The target was tRNA 2-thiouridine synthesizing protein A from Anaerospora.

Target sequence: MEKKLDLRGLSCPIPLQEAKKALEQAATVLLAVDDQAARESIIRFANSQKYQVECITNNGSDFSLVIRK

Starting nanobody, numbered sequentially along the chain: QVQLVESGGGLVQPRGSLRLSCAASGFTSSLIFESWYRQAPGKEREMVSTIIPNGGYTNYSDSVKGRFTISRDNAKNTVYLHMNSLKPEDTAVYYCNATSRRGGPWGQGTQVTVSS

A model of the two together, with the target as the first chain:
Amino acid sequence: MEKKLDLRGLSCPIPLQEAKKALEQAATVLLAVDDQAARESIIRFANSQKYQVECITNNGSDFSLVIRK
Amino acid sequence: QVQLVESGGGLVQPRGSLRLSCAASGFTSSLIFESWYRQAPGKEREMVSTIIPNGGYTNYSDSVKGRFTISRDNAKNTVYLHMNSLKPEDTAVYYCNATSRRGGPWGQGTQVTVSS
Repeated sequence: MEKKLDLRGLSCPIPLQEAKKALEQAATVLLAVDDQAARESIIRFANSQKYQVECITNNGSDFSLVIRK
Repeated sequence: QVQLVESGGGLVQPRGSLRLSCAASGFTSSLIFESWYRQAPGKEREMVSTIIPNGGYTNYSDSVKGRFTISRDNAKNTVYLHMNSLKPEDTAVYYCNATSRRGGPWGQGTQVTVSS
């Protein structure tokens, strides 16, 4: 199943913590982020777990992360 | 604030086609994940399809994959659900939703009825 989270306006460590919780519950997780450190930490975490991650630029500093286990 | 209004529902024969629309108004620049859900009588609301504007991401539930197509007209802030090969089990109220931290706005729903 797919989970979607809007994490814009939040800074590390909260977006990473929420991403980890969502990935415990779903095989596909979509995350909206607008903090560069949060985006980088989530991507680094996904890579360390061998998950597939795509980063899509929405507008300026606003990104969508698509993570698949 | 964003408001969502669904339209395009109706009565259709099996194997027929229908296009639903979800028009967004208000502060639409904040929209990121937009989805169609449906709820049949006596059943839980279920995800049908999700789209990320400008990103090329789409996803579908297994029950509609290959029959339904989601698309978005970014200039009009409108999401479409193109439904083909409709079956009686597709009968439901269809809802549009946008994801936000506050649970996202929902439309009021549009009824789709597929009957013999």

All structures and effects on binding came from computational predictions of the interface, and none was measured.

## Trial 1: p.Pro53Ala and p.Ser100Arg

With p.Pro53Ala in CDR2 and p.Ser100Arg in CDR3, the nanobody was predicted to bind more tightly than the starting design. Neither proline nor alanine at position 53 made a lasting contact with the target. Ser100 had only grazed target Asp6, whereas Arg100 lay near target Arg8, a normally unfavorable pairing of positive charges. Next door, binder Arg101 gained a hydrogen bond to the backbone of Arg8.

That bond may have outweighed the repulsion, although the two mutations were not tested apart. Both were carried into the template, the best design so far and the basis for the next trial.

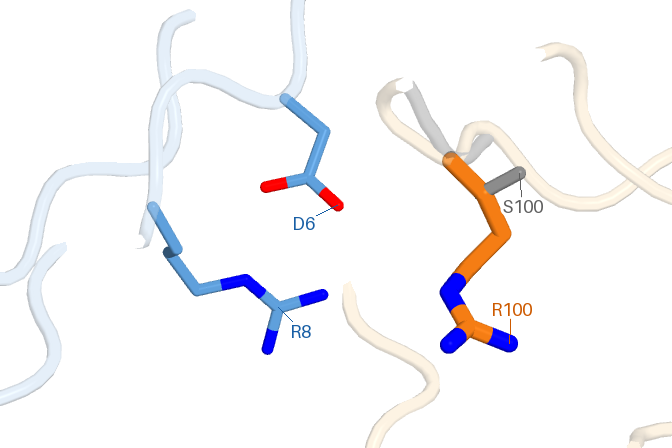
The p.Ser100Arg site beside target Asp6 and Arg8, with the old side chain in gray, the new one in orange and target residues in blue. Each close-up shows one of several predicted models, with close polar atoms joined by dashes; a bond that most other predictions lack is treated as absent in the text.

## Trial 2: p.Asn54Ser

The single CDR2 mutation p.Asn54Ser ranked higher than the template and was kept. Asn54 had formed a hydrogen bond to the backbone of target Thr57. Ser54 instead hydrogen-bonded to the adjacent target loop residue, Asn58, and rested against it. The shorter polar side chain probably fitted this loop better, offering close packing as well as a bond.

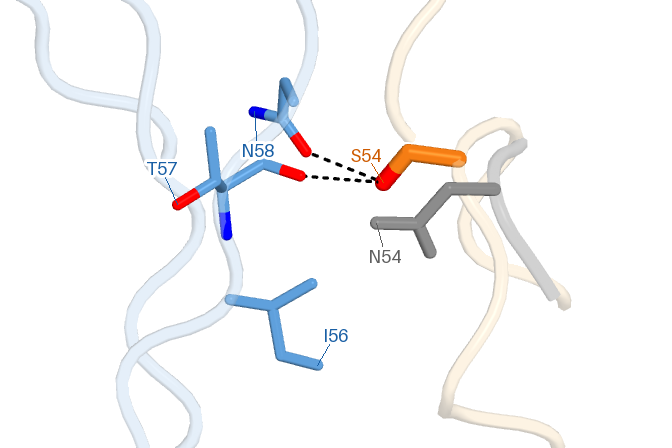
The p.Asn54Ser site with target Ile56, Thr57 and Asn58.

## Trial 3: p.Phe33Leu and p.Arg101Ile

Combining p.Phe33Leu in CDR1 with p.Arg101Ile in CDR3 gave a variant that ranked far lower. Phe33 had lain across the target's strands, against Lys4, Leu30, Leu31, Ala32 and Ser64. Arg101 had touched target Leu10 and bonded to the backbone of target Arg8. Leucine offers less surface than phenylalanine, and an isoleucine side chain cannot form hydrogen bonds, so either change could have hurt. The variant could not be placed reliably on the target, leaving its new contacts unknown.

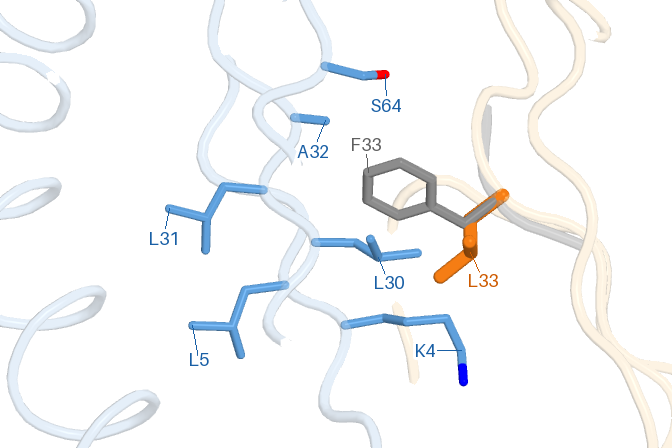
The p.Phe33Leu mutation overlaid on the template's pose, near target Lys4, Leu30, Ala32 and Ser64.

## Trial 4: p.Phe33Leu

Carrying p.Phe33Leu alone, the nanobody was again predicted to bind far more weakly, and no dependable complex emerged. This mutation was therefore enough to cause a large loss with Arg101 intact. Leucine is hydrophobic too, which suggested that the patch around target Leu30 and Ala32 needed the broad, flat shape of the ring.

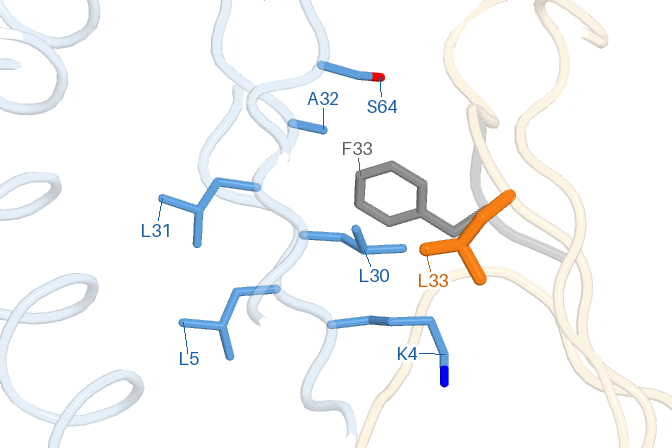
The p.Phe33Leu site in the template's pose, facing target Leu30, Leu31 and Ala32.

## Trial 5: p.Ile32Thr and p.Tyr57Trp

The pair p.Ile32Thr in CDR1 and p.Tyr57Trp in CDR2 ranked far below the template. Ile32 had nestled against target Arg8, Ala32 and Asn58. Tyr57 had hydrogen-bonded to target Glu2 while covering target Leu30 and Val66. The variant's position was too uncertain to show new contacts. Threonine has less nonpolar surface than isoleucine, and tryptophan is bulkier than tyrosine and lacks its hydroxyl, so both were plausible causes.

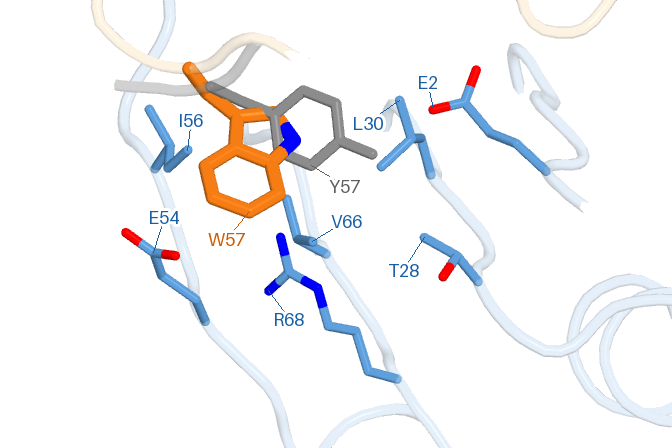
The p.Tyr57Trp mutation laid onto the template's pose, with target Glu2, Leu30 and Val66.

## Trial 6: p.Ser30Val and p.Gly55Val

Predicted binding became much weaker with p.Ser30Val in CDR1 and p.Gly55Val in CDR2. Ser30 had used its backbone to hydrogen-bond to target Arg8, and Gly55 had just brushed target Ile56. No trustworthy arrangement was found for the variant. Valine branches close to the main chain and restricts its angles, so it may have distorted either loop.

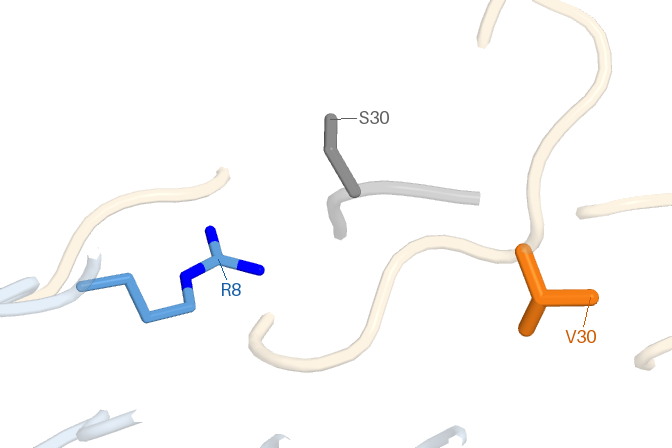
The p.Ser30Val mutation superimposed on the template's pose beside target Arg8.

## Trial 7: p.Phe33Leu and p.Ser35Glu

A variant with p.Phe33Leu and p.Ser35Glu, both in CDR1, ranked far lower. In the template, Ser35 had hydrogen-bonded to target Lys4, which the Phe33 ring also touched. Glutamate could in principle form a salt bridge with that lysine, but there was no reliable structure in which to look for one. Since p.Phe33Leu was damaging by itself, the trial showed only that glutamate did not rescue it.

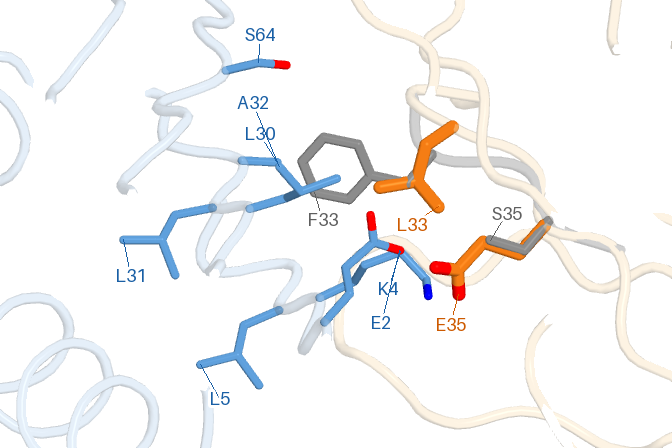
The p.Phe33Leu and p.Ser35Glu sites in the template's pose, with target Glu2, Lys4 and Leu30.

## Trial 8: p.Ile32Phe and p.Ile52Thr

After p.Ile32Phe in CDR1 and p.Ile52Thr in CDR2, the nanobody was expected to bind far more weakly. Ile32 had fitted against target Arg8, Ala32 and Asn58, and Ile52 against target Ser64. A rigid ring might have crowded the first site, or threonine might have left the second underfilled. The modelled complex was too uncertain to distinguish these explanations.

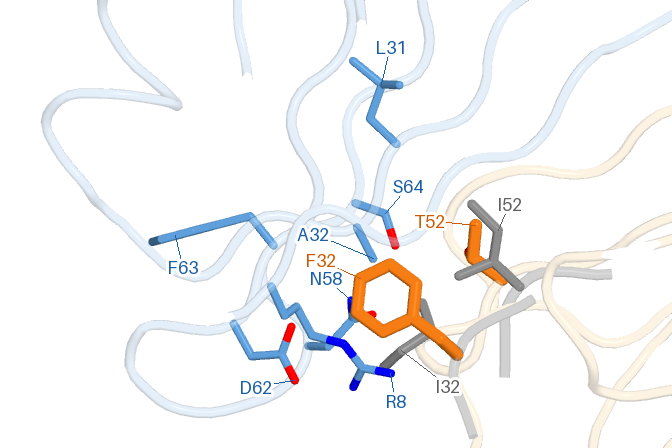
The p.Ile32Phe and p.Ile52Thr sites with target Arg8, Ala32, Asn58 and Ser64.

## Trial 9: p.Thr99Ile

The CDR3 mutation p.Thr99Ile ranked far lower than the template. Thr99 had leaned on target Lys4 and Leu5, whereas Ile99 kept only Lys4. Binder Phe33 also lost its contact with target Ser64, although binder Arg101 gained one with target Asp6. The larger, nonpolar side chain seemed to shift the fit along this strand, with effects reaching beyond its own site.

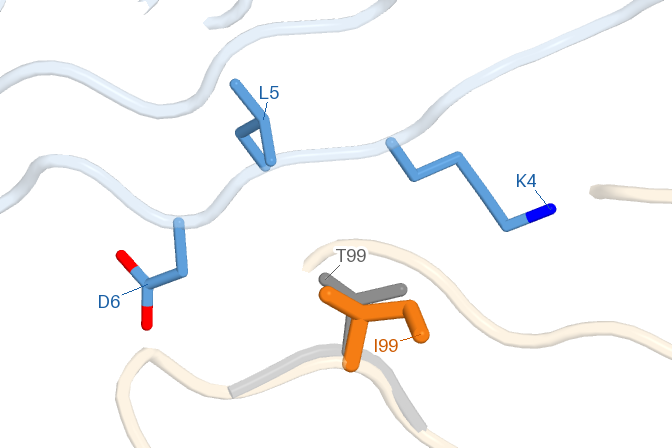
The p.Thr99Ile site against target Lys4, Leu5 and Asp6.

## Trial 10: p.Ile32Tyr and p.Gly55Tyr

Introducing p.Ile32Tyr and p.Gly55Tyr made predicted binding far weaker. Large aromatic groups replaced the isoleucine beside target Arg8, Ala32 and Asn58 and the glycine that skimmed target Ile56. The variant had no well-defined placement. Each position had now appeared in several unfavorable pairs, hinting at narrow shape requirements, but neither had been changed alone.

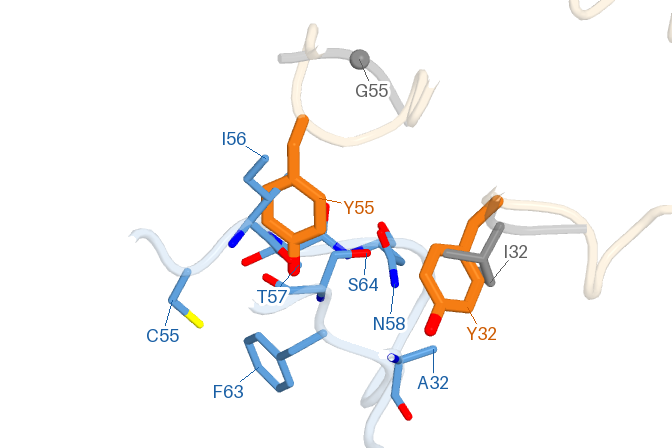
The p.Ile32Tyr and p.Gly55Tyr mutations overlaid on the template's pose, near target Ala32, Ile56 and Asn58.

## Trial 11: p.Ser30Gly and p.Arg100Phe

With p.Ser30Gly and p.Arg100Phe, the nanobody was predicted to bind more tightly, and both mutations entered the template. Gly30 preserved the backbone hydrogen bond to target Arg8, which required no serine side chain. Phe100 made only glancing contact with target Asp6 and Arg8, but it removed the positive charge that had faced Arg8. Elsewhere, binder Arg101 settled against Asp6, while binder Ile52 lost its contact with target Ser64.

Relief of charge repulsion was a reasonable explanation, although added backbone freedom at position 30 could also have contributed.

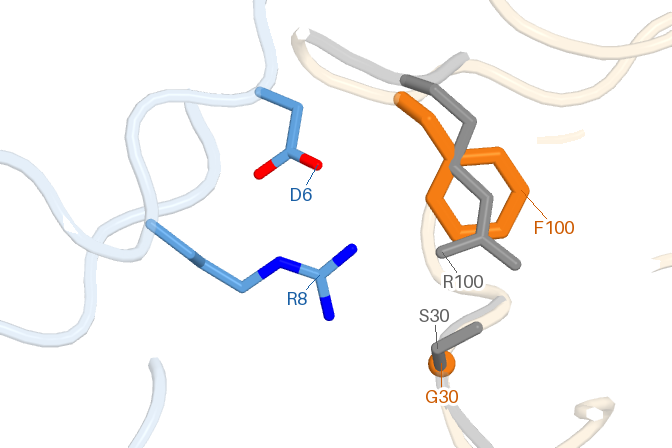
The p.Arg100Phe and p.Ser30Gly sites with target Asp6 and Arg8.

## Trial 12: p.Thr50Gly

Against the updated template, p.Thr50Gly in CDR2 ranked far lower. Thr50 had both pressed against target Glu2 and hydrogen-bonded to it. Glycine has no side chain to do either, and the variant could not be positioned with confidence. Binder Tyr57 and Asn59, which also bonded to Glu2 in the template, apparently could not make up for the missing threonine.

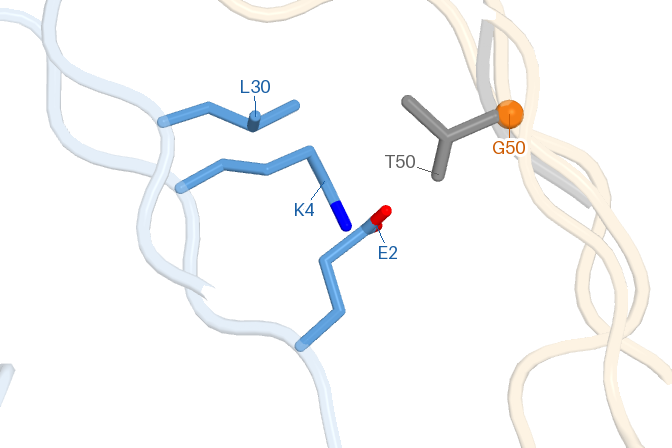
The p.Thr50Gly mutation in the template's pose, with target Glu2, Lys4 and Leu30.

## Trial 13: p.Gly55Arg and p.Gly56Ile

The adjacent CDR2 mutations p.Gly55Arg and p.Gly56Ile led to much weaker predicted binding. Both glycines had lightly touched target Ile56, and Gly56 had also grazed target Glu54. The binder's new Ile56 packed against the target's Ile56, but Arg55 found no stable partner. Over in CDR3, Arg101 lost its packing with target Asp6 and Leu10. Added bulk in CDR2 may have tilted the binder, gaining a local contact at the expense of others.

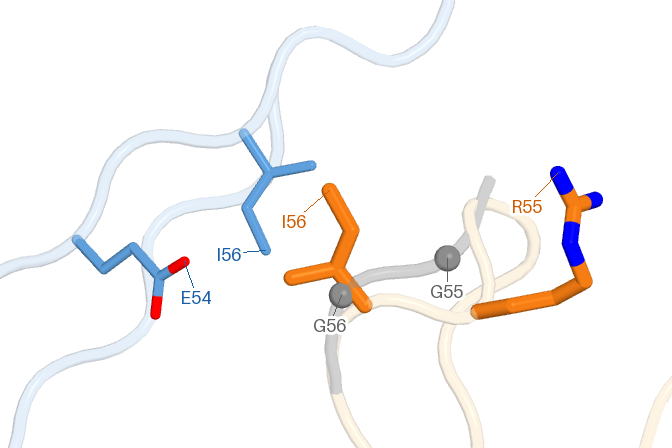
The p.Gly56Ile and p.Gly55Arg sites beside target Glu54 and Ile56.

## Trial 14: p.Phe33Leu and p.Phe100Gly

The variant bearing p.Phe33Leu and p.Phe100Gly ranked far lower and yielded no credible binding geometry. Phe33 had covered the target patch around Leu30 and Ala32, while Phe100 had scarcely reached target Asp6 and Arg8. Given trial 4, losing the ring at position 33 probably sufficed, so little could be learned about glycine at position 100.

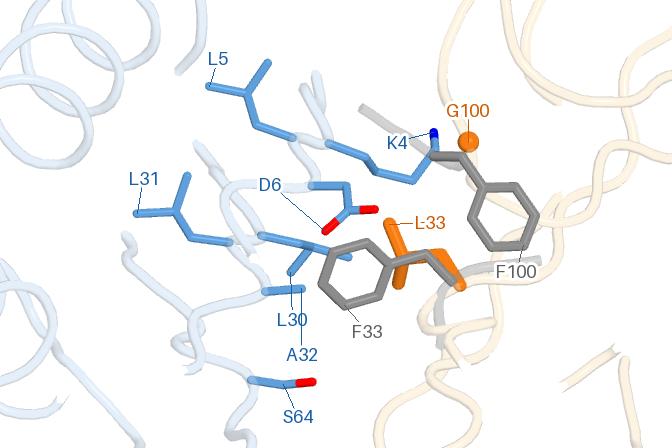
The p.Phe33Leu and p.Phe100Gly mutations laid onto the template's pose, with target Lys4, Asp6, Leu30 and Ala32.

## Trial 15: p.Ser54Asn and p.Thr99Gly

Pairing the reversion p.Ser54Asn with p.Thr99Gly produced a design predicted to bind far more weakly. Asn54 gave up serine's hydrogen bond to target Asn58 and returned to the backbone of target Thr57. Gly99 only skimmed target Lys4 and Asp6, where threonine had packed against Lys4 and Leu5. Binder Asn97 gained a hydrogen bond to Lys4, but binder Phe33 lost target Ser64. Either mutation could have contributed, and trial 2 had already favored serine over asparagine.

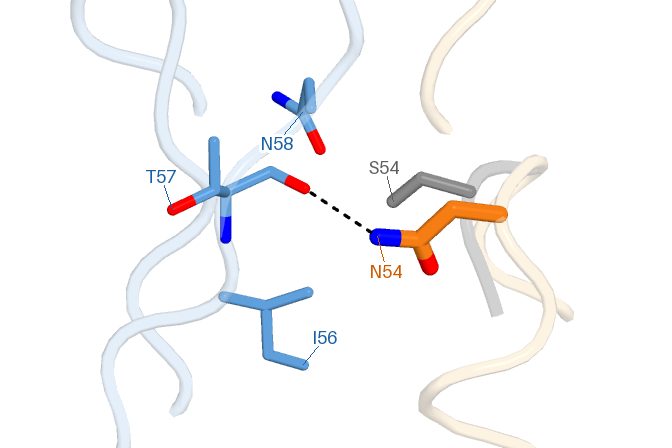
The p.Ser54Asn site with target Ile56, Thr57 and Asn58.

## Trial 16: p.Thr99Gly

On its own, p.Thr99Gly also ranked far below the template. Packing against target Lys4 and Leu5 again gave way to faint contact with Lys4 and Asp6, and binder Phe33 again lost target Ser64. A new hydrogen bond from binder Asn97 to Lys4, and contact between binder Ile32 and target Ala32, did not compensate. Both glycine and isoleucine had now lost the Leu5 contact, suggesting that the site suited threonine's intermediate size and perhaps its polarity.

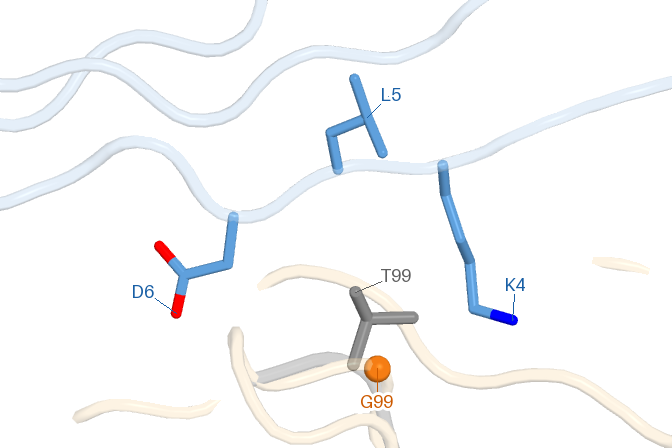
The p.Thr99Gly site next to target Lys4, Leu5 and Asp6.

## Trial 17: p.Ser54Pro

Computed binding was far weaker with p.Ser54Pro. Ser54 had hydrogen-bonded to target Asn58, whereas proline made no persistent contact. Binder Ile52 regained target Ser64, but binder Thr50 and Thr99 lost their packing against target Glu2 and Leu5, respectively, and binder Arg101 lost its bond to the backbone of target Arg8. Proline removes the hydroxyl and constrains the main chain, so a reshaped CDR2 may have unsettled the wider interface.

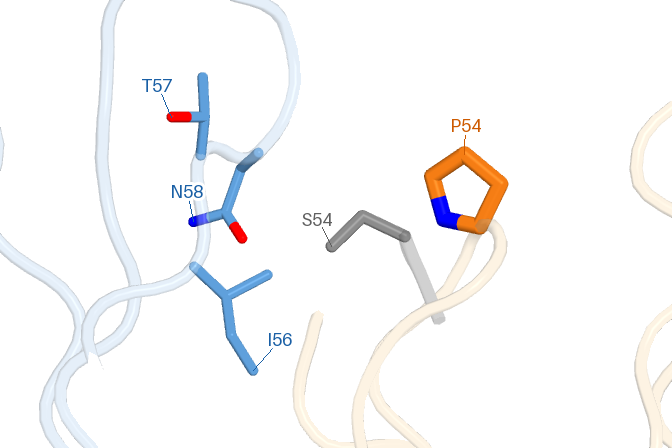
The p.Ser54Pro site beside target Ile56, Thr57 and Asn58.

## The final design and what the target favored

The best design was the template from trial 11, which carried p.Ser30Gly, p.Pro53Ala, p.Asn54Ser and p.Ser100Phe relative to the starting nanobody. It ranked far higher than the start, and its interface was predicted with confidence.

Final sequence: QVQLVESGGGLVQPRGSLRLSCAASGFTSGLIFESWYRQAPGKEREMVSTIIASGGYTNYSDSVKGRFTISRDNAKNTVYLHMNSLKPEDTAVYYCNATFRRGGPWGQGTQVTVSS

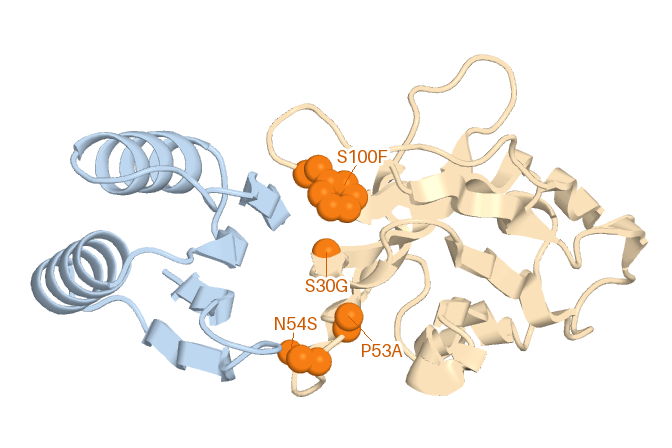
The whole final complex, with the target in pale blue, the binder in pale orange and side chains that differ from the start as orange spheres.

The predictions favored an aromatic ring at binder position 33, lying on the target strands around Leu30 and Ala32, with polar partners for the charged residues nearby. Target Glu2 received hydrogen bonds from binder Thr50, Tyr57 and Asn59, and packing from framework Met47. Target Lys4 bonded to binder Ser35 and framework Tyr37, while binder Thr99 rested on both Lys4 and Leu5.

At the target's loops, the predictions favored a small hydroxyl side chain at binder position 54 to meet Asn58. Binder Ile32 packed against target Arg8 and Asn58, the backbone of binder Gly30 bonded to Arg8, and binder Arg101 engaged target Asp6, Leu10 and the Arg8 backbone. Single mutations gave the firmest support for keeping Phe33, Thr50, Ser54 and Thr99. The other preferences rested on paired mutations or on modelled contacts alone.

The changes to avoid, according to the predictions, were leucine at binder position 33, glycine at 50, proline at 54, and either isoleucine or glycine at 99. Less certainly, the predictions favored keeping isoleucine at 32, leaving the glycines at 55 and 56 free of bulk, and using an uncharged residue at 100, next to target Arg8.